The target is protease synthase and sporulation negative regulatory protein PAI 1, from Lactobacillales: MHIKELDLTDLNELQKVSTETFYDTFAAQNTEQNMQDYLVNSYKLEKLSAELENKNSFFYFVLNDTNEVMGYLKLNVNDAQSEDDFENALEIERIYIRKAFQKQGLGKILYNIATTRAVQLGKRRIWLGVWEHNQNAKAFYQHLGFDFVGSHIFNMGNDPQTDLIMVKTI

The starting design is a minibinder of 68 residues: RLYDLKLDLSDDDLIDQRTHRDPVTGTIYEVKTYRAVDNGRDVNVPVVIVYDEDDPDDPEVFPIILPR

Structure prediction before any mutation:
Amino acid sequence: MHIKELDLTDLNELQKVSTETFYDTFAAQNTEQNMQDYLVNSYKLEKLSAELENKNSFFYFVLNDTNEVMGYLKLNVNDAQSEDDFENALEIERIYIRKAFQKQGLGKILYNIATTRAVQLGKRRIWLGVWEHNQNAKAFYQHLGFDFVGSHIFNMGNDPQTDLIMVKTI
Amino acid sequence: RLYDLKLDLSDDDLIDQRTHRDPVTGTIYEVKTYRAVDNGRDVNVPVVIVYDEDDPDDPEVFPIILPR
Repeated sequence: MHIKELDLTDLNELQKVSTETFYDTFAAQNTEQNMQDYLVNSYKLEKLSAELENKNSFFYFVLNDTNEVMGYLKLNVNDAQSEDDFENALEIERIYIRKAFQKQGLGKILYNIATTRAVQLGKRRIWLGVWEHNQNAKAFYQHLGFDFVGSHIFNMGNDPQTDLIMVKTI
Repeated sequence: RLYDLKLDLSDDDLIDQRTHRDPVTGTIYEVKTYRAVDNGRDVNVPVVIVYDEDDPDDPEVFPIILPR
């Protein structure tokens, strides 16, 4: 197992993994049209390319010994964060494990990378948004010491959904 | 290969070290950054070391493979 920070040479693999993992996570609770509208708009190559080039965003793969991508992580700081109210903080915007590799402790490994990067960058807080009905993710982050502090709207196509905002002081 | 470089890194190459203790879990996060040479170019290699303060002899250790 090894960790790789991504660059533009990973663009097509990033699109593949991010589209697959988002679909597998949310498709059962959303219409196919809203799912495809979100995926086409949010994971198009032009957008992912710009995100990979942003100096305030960081992407990571976790790979097995045969170089299969098992999961990925997107971190944002400063003006790359999706909310303006989080000074001196690091956002975990995306953290996903491919279905075949779930329940192997990879979520904790990716979280440990996020914590390490926050420390390296001198950030005092980590925050994330969790879909309000994702009870497993809510329990996971509460166990790590995150607290609920608010909410924001996440638009799944034409469907506005509620994400809860969780914050941890490190 | 970073795997081979990881095995040969020494304290003489260490240029930065940061350590953080998680106040909730007691987990220790240590990042040691080493200078190395890759194809005649100077590079910095961050090595992440994660362990529980109650079990320091079984750390998770992984270098981050950086873009070229």

All structures and binding effects here are model predictions, not experimental findings.

The site combines a helix face with an exposed strand edge. Binder His20, Tyr29, Val31, Val48 and Val50 cover the target helix from Asn112 to Gln120, while binder Phe62 lies against target Ile3 and Ile113. In the binder's fourth strand, Ile65 makes backbone hydrogen bonds with target Ile3 and Glu5. In its first strand, Asp22 forms a salt bridge with target Lys168. Each step edits the current lead, the best binder so far, which at first is the starting design.

Step 1. Applied to this binder, Arg18Lys+Asp22Asn+Phe62Ala is predicted to be detrimental to binding. Binder Arg18 only grazes target Val119 and Gln120, but the other edits remove the charge that pairs with target Lys168 and the ring that covers two target isoleucines. Either loss could matter. The variant cannot be placed reliably on the target, so this reading rests on the old contacts.

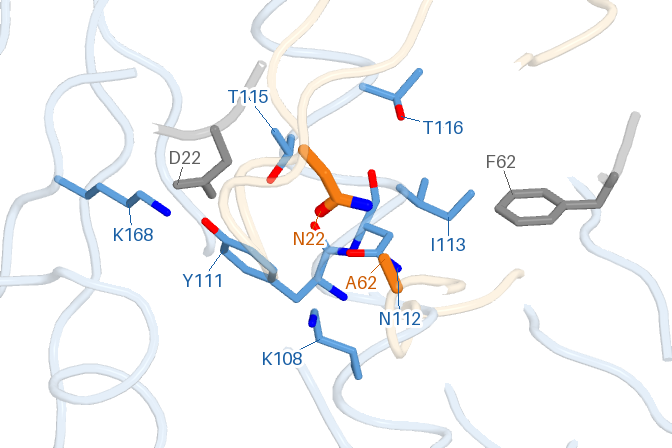
Phe62Ala and Asp22Asn are laid onto the earlier pose, with old side chains in gray, new ones in orange, and target residues, including Ile113 and Lys168, in blue. Here and below, any dashes link polar atoms that lie close in one sampled model; the description keeps to bonds found in a majority of the models.

Step 2. The Arg18Asp+Leu66Asp variant is predicted to bind the target worse. Both original side chains are peripheral, with binder Leu66 just brushing target Glu5, and the new binding geometry is uncertain. Aspartate is a poor strand former, and at position 66 it may also repel that glutamate.

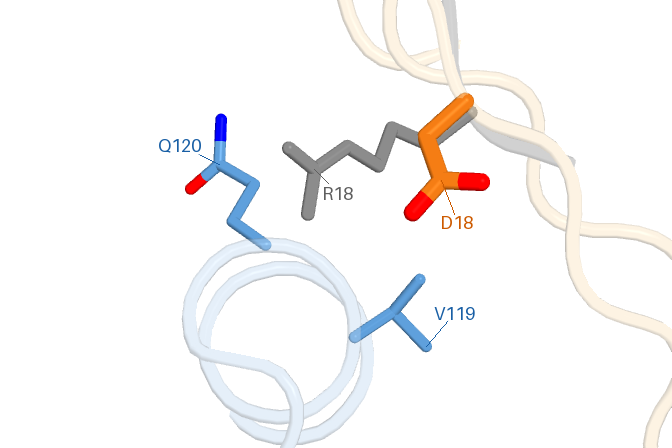
Arg18Asp is shown beside target Val119 and Gln120.

Step 3. The Tyr29Gln+Ile65Met+Arg68Asp variant is modelled as a weaker binder than the current lead. In the binder's second strand, Tyr29 hydrogen-bonds to target Asn112 and rests against both it and Thr115. Glutamine is polar too, but lacks the broad ring. Methionine could in principle keep the backbone pairing at 65, while the new terminal aspartate may sit near the like charge of target Asp7. With no dependable pose, the cause stays open.

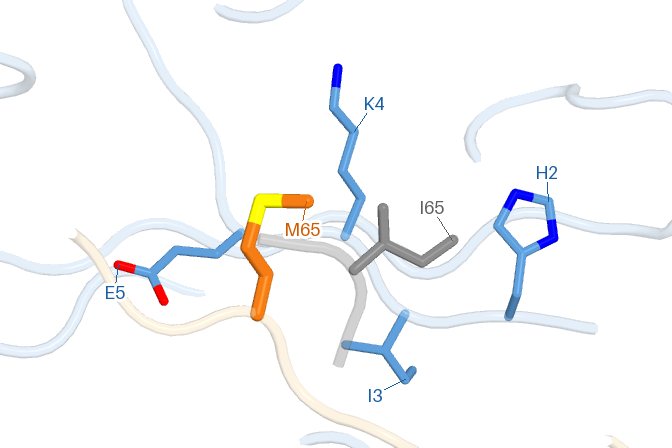
Ile65Met is laid onto the earlier pose alongside target His2 through Glu5.

Step 4. The predicted affinity conferred by Tyr3Lys+Tyr29Lys trails that of the current lead. Binder Tyr3 is a loop residue with no lasting target contact, so suspicion falls on position 29, where a flexible, charged chain replaces the ring lying on the helix. The variant's own contacts are unresolved.

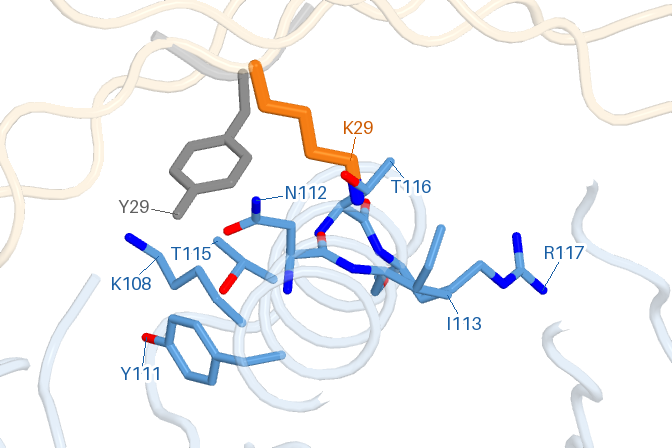
Tyr29Lys is overlaid on the earlier pose near target Tyr111, Asn112 and Thr115.

Step 5. Arg18Thr+His20Leu is predicted to harm binding. Both edits lie in the binder's first strand, where His20 meets target Val119 and Ile170. Leucine might seem suited to these nonpolar partners, yet the variant finds no convincing placement. Histidine's flat shape may matter, or arginine's reach.

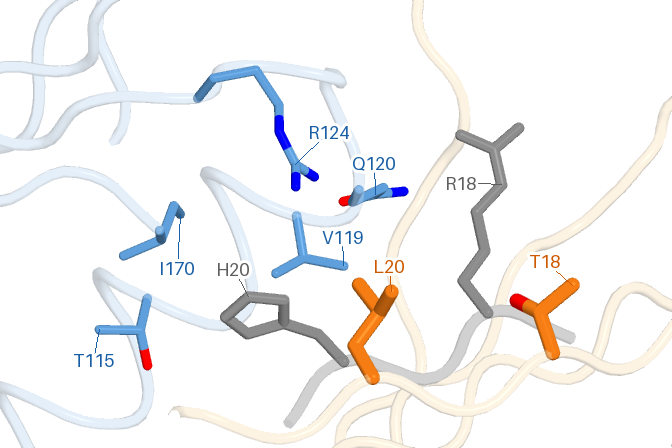
His20Leu and Arg18Thr appear with target Val119, Gln120 and Ile170.

Step 6. The Asp52Asn+Pro67Arg variant is expected to bind less well. Binder Asp52 has no stable partner on the target, whereas Pro67 rests against target Glu5 and Asp7. Arginine looks complementary to those acids, but no trustworthy pose supports a salt bridge. Proline's rigidity may help hold the end of the fourth strand.

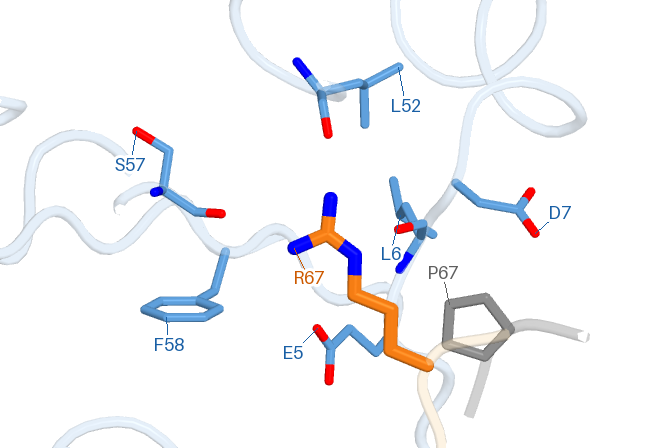
Pro67Arg is laid onto the earlier pose near target Glu5, Leu6 and Asp7.

Step 7. The His20Phe+Ile65Val+Pro67Arg variant is computed to be a weaker binder than the current lead. Phenylalanine keeps a ring for target Val119 and Ile170, although without histidine's nitrogens, and valine normally suits a paired strand. Pro67Arg again accompanies a loss, but with three edits and an uncertain pose it cannot take sole blame.

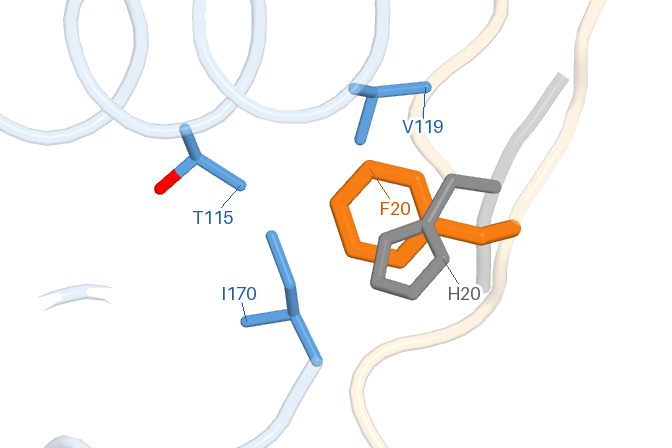
His20Phe is shown with target Thr115, Val119 and Ile170.

Step 8. The predicted affinity conferred by Leu2Phe+Val24Ala+Pro46Leu far exceeds that of the current lead. The local changes are modest. Binder Phe2 brushes target Met1, where leucine had no regular contact. Binder Ala24 trades valine's packing against target Gly145 for light contact with Leu144, Gly145 and Lys168. Binder Leu46 skims target Thr116 as well as Gln120. Elsewhere, binder Pro23 meets target Ile170, and binder Arg41 gains a salt bridge with target Asp7 while nearing the like charge of Lys4. A few older packing contacts disappear.

Replacing proline restores a backbone NH in the third strand and may let the sheet settle better, though no edit is tested alone. All three are carried forward in the new lead.

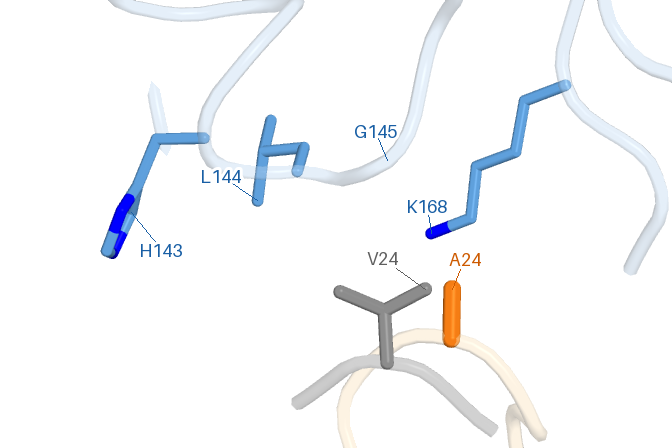
Val24Ala is shown with target Leu144, Gly145 and Lys168.

Step 9. Applied to this lead, Asp4Ser+Tyr29Asp+Leu46Ile is predicted to be strongly detrimental. Removing binder Asp4 should ease repulsion from target Asp65, and the change at 46 is conservative. The likelier problem is a short, charged aspartate in place of the tyrosine that covers target Asn112 and Thr115, although no reliable complex is available to confirm it.

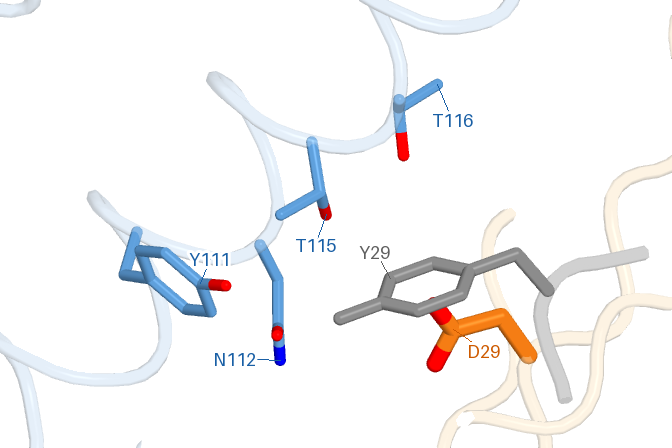
Tyr29Asp appears with target Tyr111, Asn112, Thr115 and Thr116.

Step 10. The Asp4Leu+Thr25Trp+Leu46His variant is predicted to bind about as well as the current lead. Binder Leu4 removes the charge near target Asp65. Binder Trp25 exchanges threonine's packing against target Leu144 for a hydrogen bond to the backbone of target His143, and binder His46 hydrogen-bonds to target Gln120. Other packing comes and goes, with binder Val31 and Ile64 losing their partners. New hydrogen bonds must repay the cost of shedding water, which may explain the even balance. These edits are not kept.

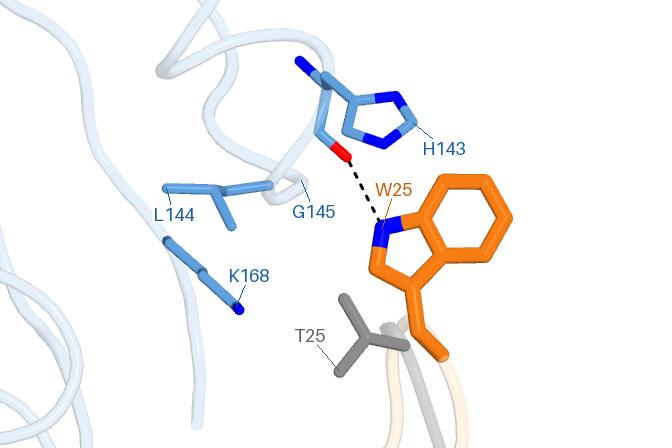
Thr25Trp is shown near target His143, Leu144 and Gly145.

Step 11. The Asp22Thr+Ala24Val+Tyr29Ser variant is modelled as a far weaker binder than the current lead. Threonine cannot form the salt bridge with target Lys168, serine retains a hydroxyl without tyrosine's reach or surface, and position 24 returns to its starting residue. The pose is unresolved, but losing two anchors together is a plausible cause.

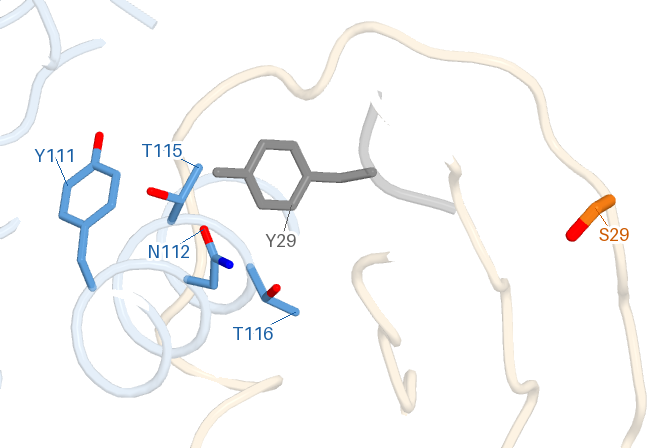
Tyr29Ser is overlaid on the earlier pose beside target Asn112 and Thr115.

Step 12. The computed affinity conferred by His20Met+Leu46His+Phe62Val falls far below that of the current lead. Histidine at 46 is tolerated in step 10, which points toward the other edits. They remove the binder rings that touch target Val119 and, from position 62, target Ile3 and Asn112. Valine is probably too short to span that gap, though the variant's placement is uncertain.

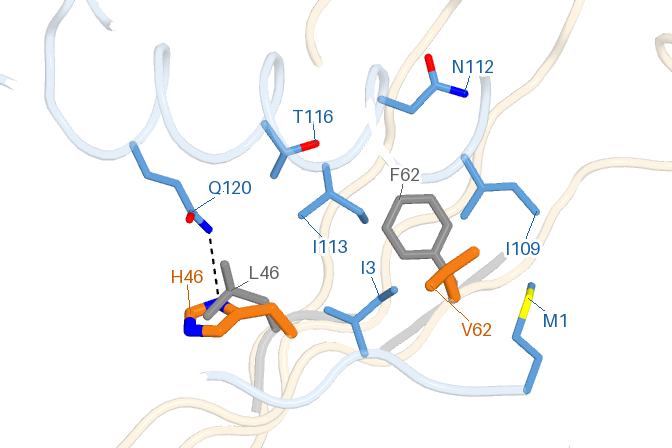
Phe62Val and Leu46His appear with target Ile3, Asn112, Thr116 and Gln120.

Step 13. Phe2Tyr+Asp4Glu+Ile65Leu is predicted to be neutral for binding. Binder Tyr2 loses the faint contact with target Met1, and binder Glu4 stays clear of target Asp65. Binder Leu65 keeps the backbone bond to target Glu5 but not to Ile3. Strand pairing uses main-chain atoms, which may be why a similar side chain is tolerated. The lead is unchanged.

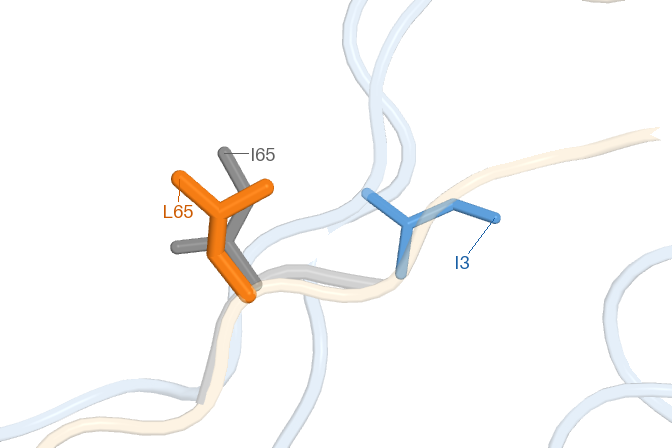
Ile65Leu is shown next to target Ile3.

Step 14. The Tyr3Lys+Pro63Glu variant is predicted to bind the target better. In the current lead, binder Tyr3 lies against target Met1 and Ile109. Lysine gives up those contacts, but neighbouring Phe2 now covers target Met1, Ile3 and Ile109. Binder Glu63, like the proline before it, only grazes target Ile3, so any benefit there may come from a more regular fourth strand. Both edits are carried forward. Tyr3Lys also appears in step 4, which adds to the suspicion of Tyr29Lys there, although the backgrounds differ.

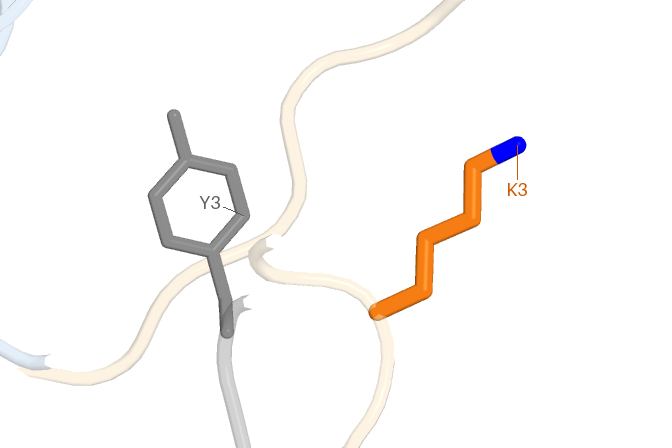
Tyr3Lys is shown with the old binder laid onto the new pose and no target residue near enough to draw.

Step 15. The Phe2Val+Asp22Gln+Tyr29Leu variant is expected to be a weaker binder than the current lead. Binder Val2 leaves the nonpolar patch that phenylalanine covers. Binder Gln22 reaches target Lys168 with a neutral hydrogen bond in place of the salt bridge. Binder Leu29 shifts toward target Thr116 and Val119 and cannot hydrogen-bond to Asn112. Each change could contribute, and added packing by binder Val50 and Ile64 apparently does not compensate.

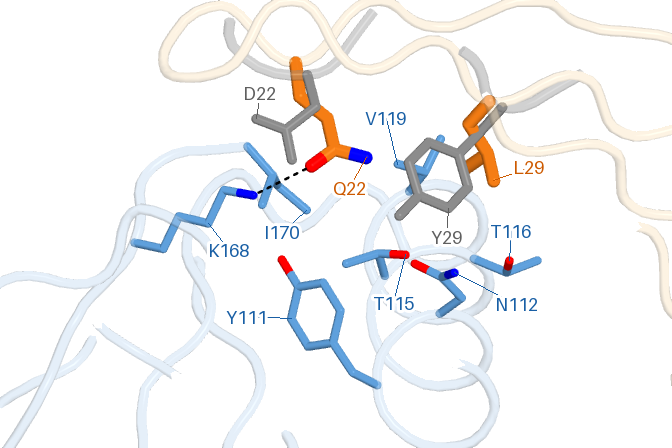
Tyr29Leu and Asp22Gln appear with target Asn112, Thr116, Val119 and Lys168.

Step 16. The modelled affinity conferred by Arg18Lys+Leu66Pro trails that of the current lead. Both positions, peripheral at the start, now have definite partners. Binder Arg18 hydrogen-bonds to the backbone of target Val119, whereas lysine, despite its equal charge, merely brushes target Gln120. Proline at 66 gives up leucine's packing against target Arg117 and may distort the fourth strand.

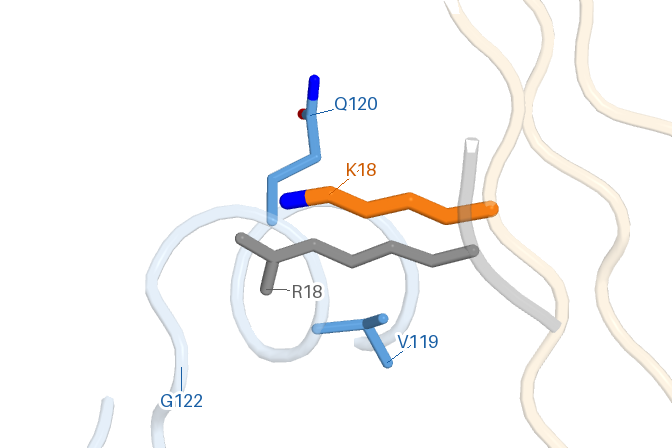
Arg18Lys is shown beside target Val119, Gln120 and Gly122.

Step 17. Applied to the current lead, Ala24Arg+Glu60Asp+Glu63Ile is predicted to be detrimental to binding. Binder Arg24 gains a salt bridge with target Asp147 and a hydrogen bond to the backbone of Gly145, and binder Ile63 pairs its backbone with target Ile3. However, the shorter Asp60 loses glutamate's hydrogen bond to target Asn112, and binder Phe2 comes away from target Met1, Ile3 and Ile109. Those losses may outweigh the gains, so an attractive local contact has to be judged along with the whole interface.

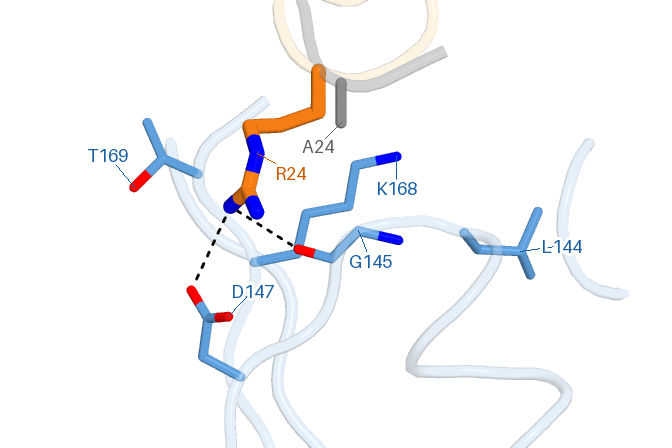
Ala24Arg is shown with target Gly145, Asp147 and Lys168.

The best design overall is the lead from step 14, which carries Leu2Phe+Tyr3Lys+Val24Ala+Pro46Leu+Pro63Glu. Its interface is modelled with confidence, and it is predicted to bind far better than the start.

Its sequence is: RFKDLKLDLSDDDLIDQRTHRDPATGTIYEVKTYRAVDNGRDVNVLVVIVYDEDDPDDPEVFEIILPR

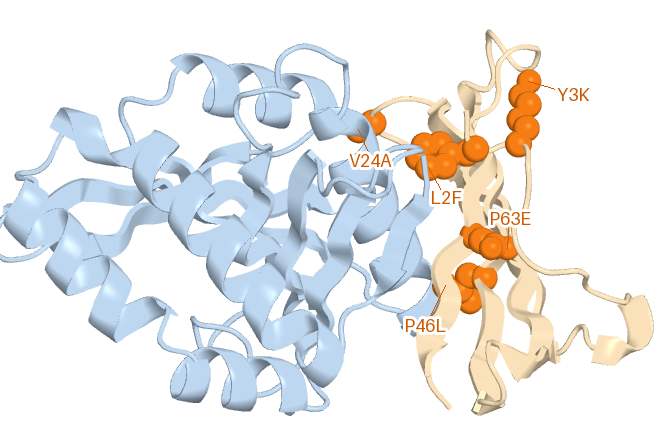
The whole final complex shows the target in pale blue and the binder in pale orange, with side chains that differ from the start as orange spheres.

The predictions favor a binder that lays a regular sheet across the target helix, although the role of each position is inferred from combined edits. At the centre, they favor tyrosine at 29 for both packing and hydrogen bonding at target Asn112, supported by a glutamate at 60 long enough to reach the same residue. Binder Phe2 and Phe62 supply aromatic cover around target Ile3. The aliphatic binder residues Val31, Val48, Leu46, Ile64 and Leu66 fill in against target Thr116, Gln120, Tyr60 and Arg117.

Around that centre, they favor binder Arg18 and His20 at target Val119, an acid at 22 for target Lys168, arginine at 41 for target Asp7, and a small residue at 24. They disfavor replacing Tyr29 or His20, shrinking Phe62, neutralizing Asp22, placing proline at strand positions 46, 63 or 66, and adding polar contacts at the expense of the nonpolar packing around binder Phe2.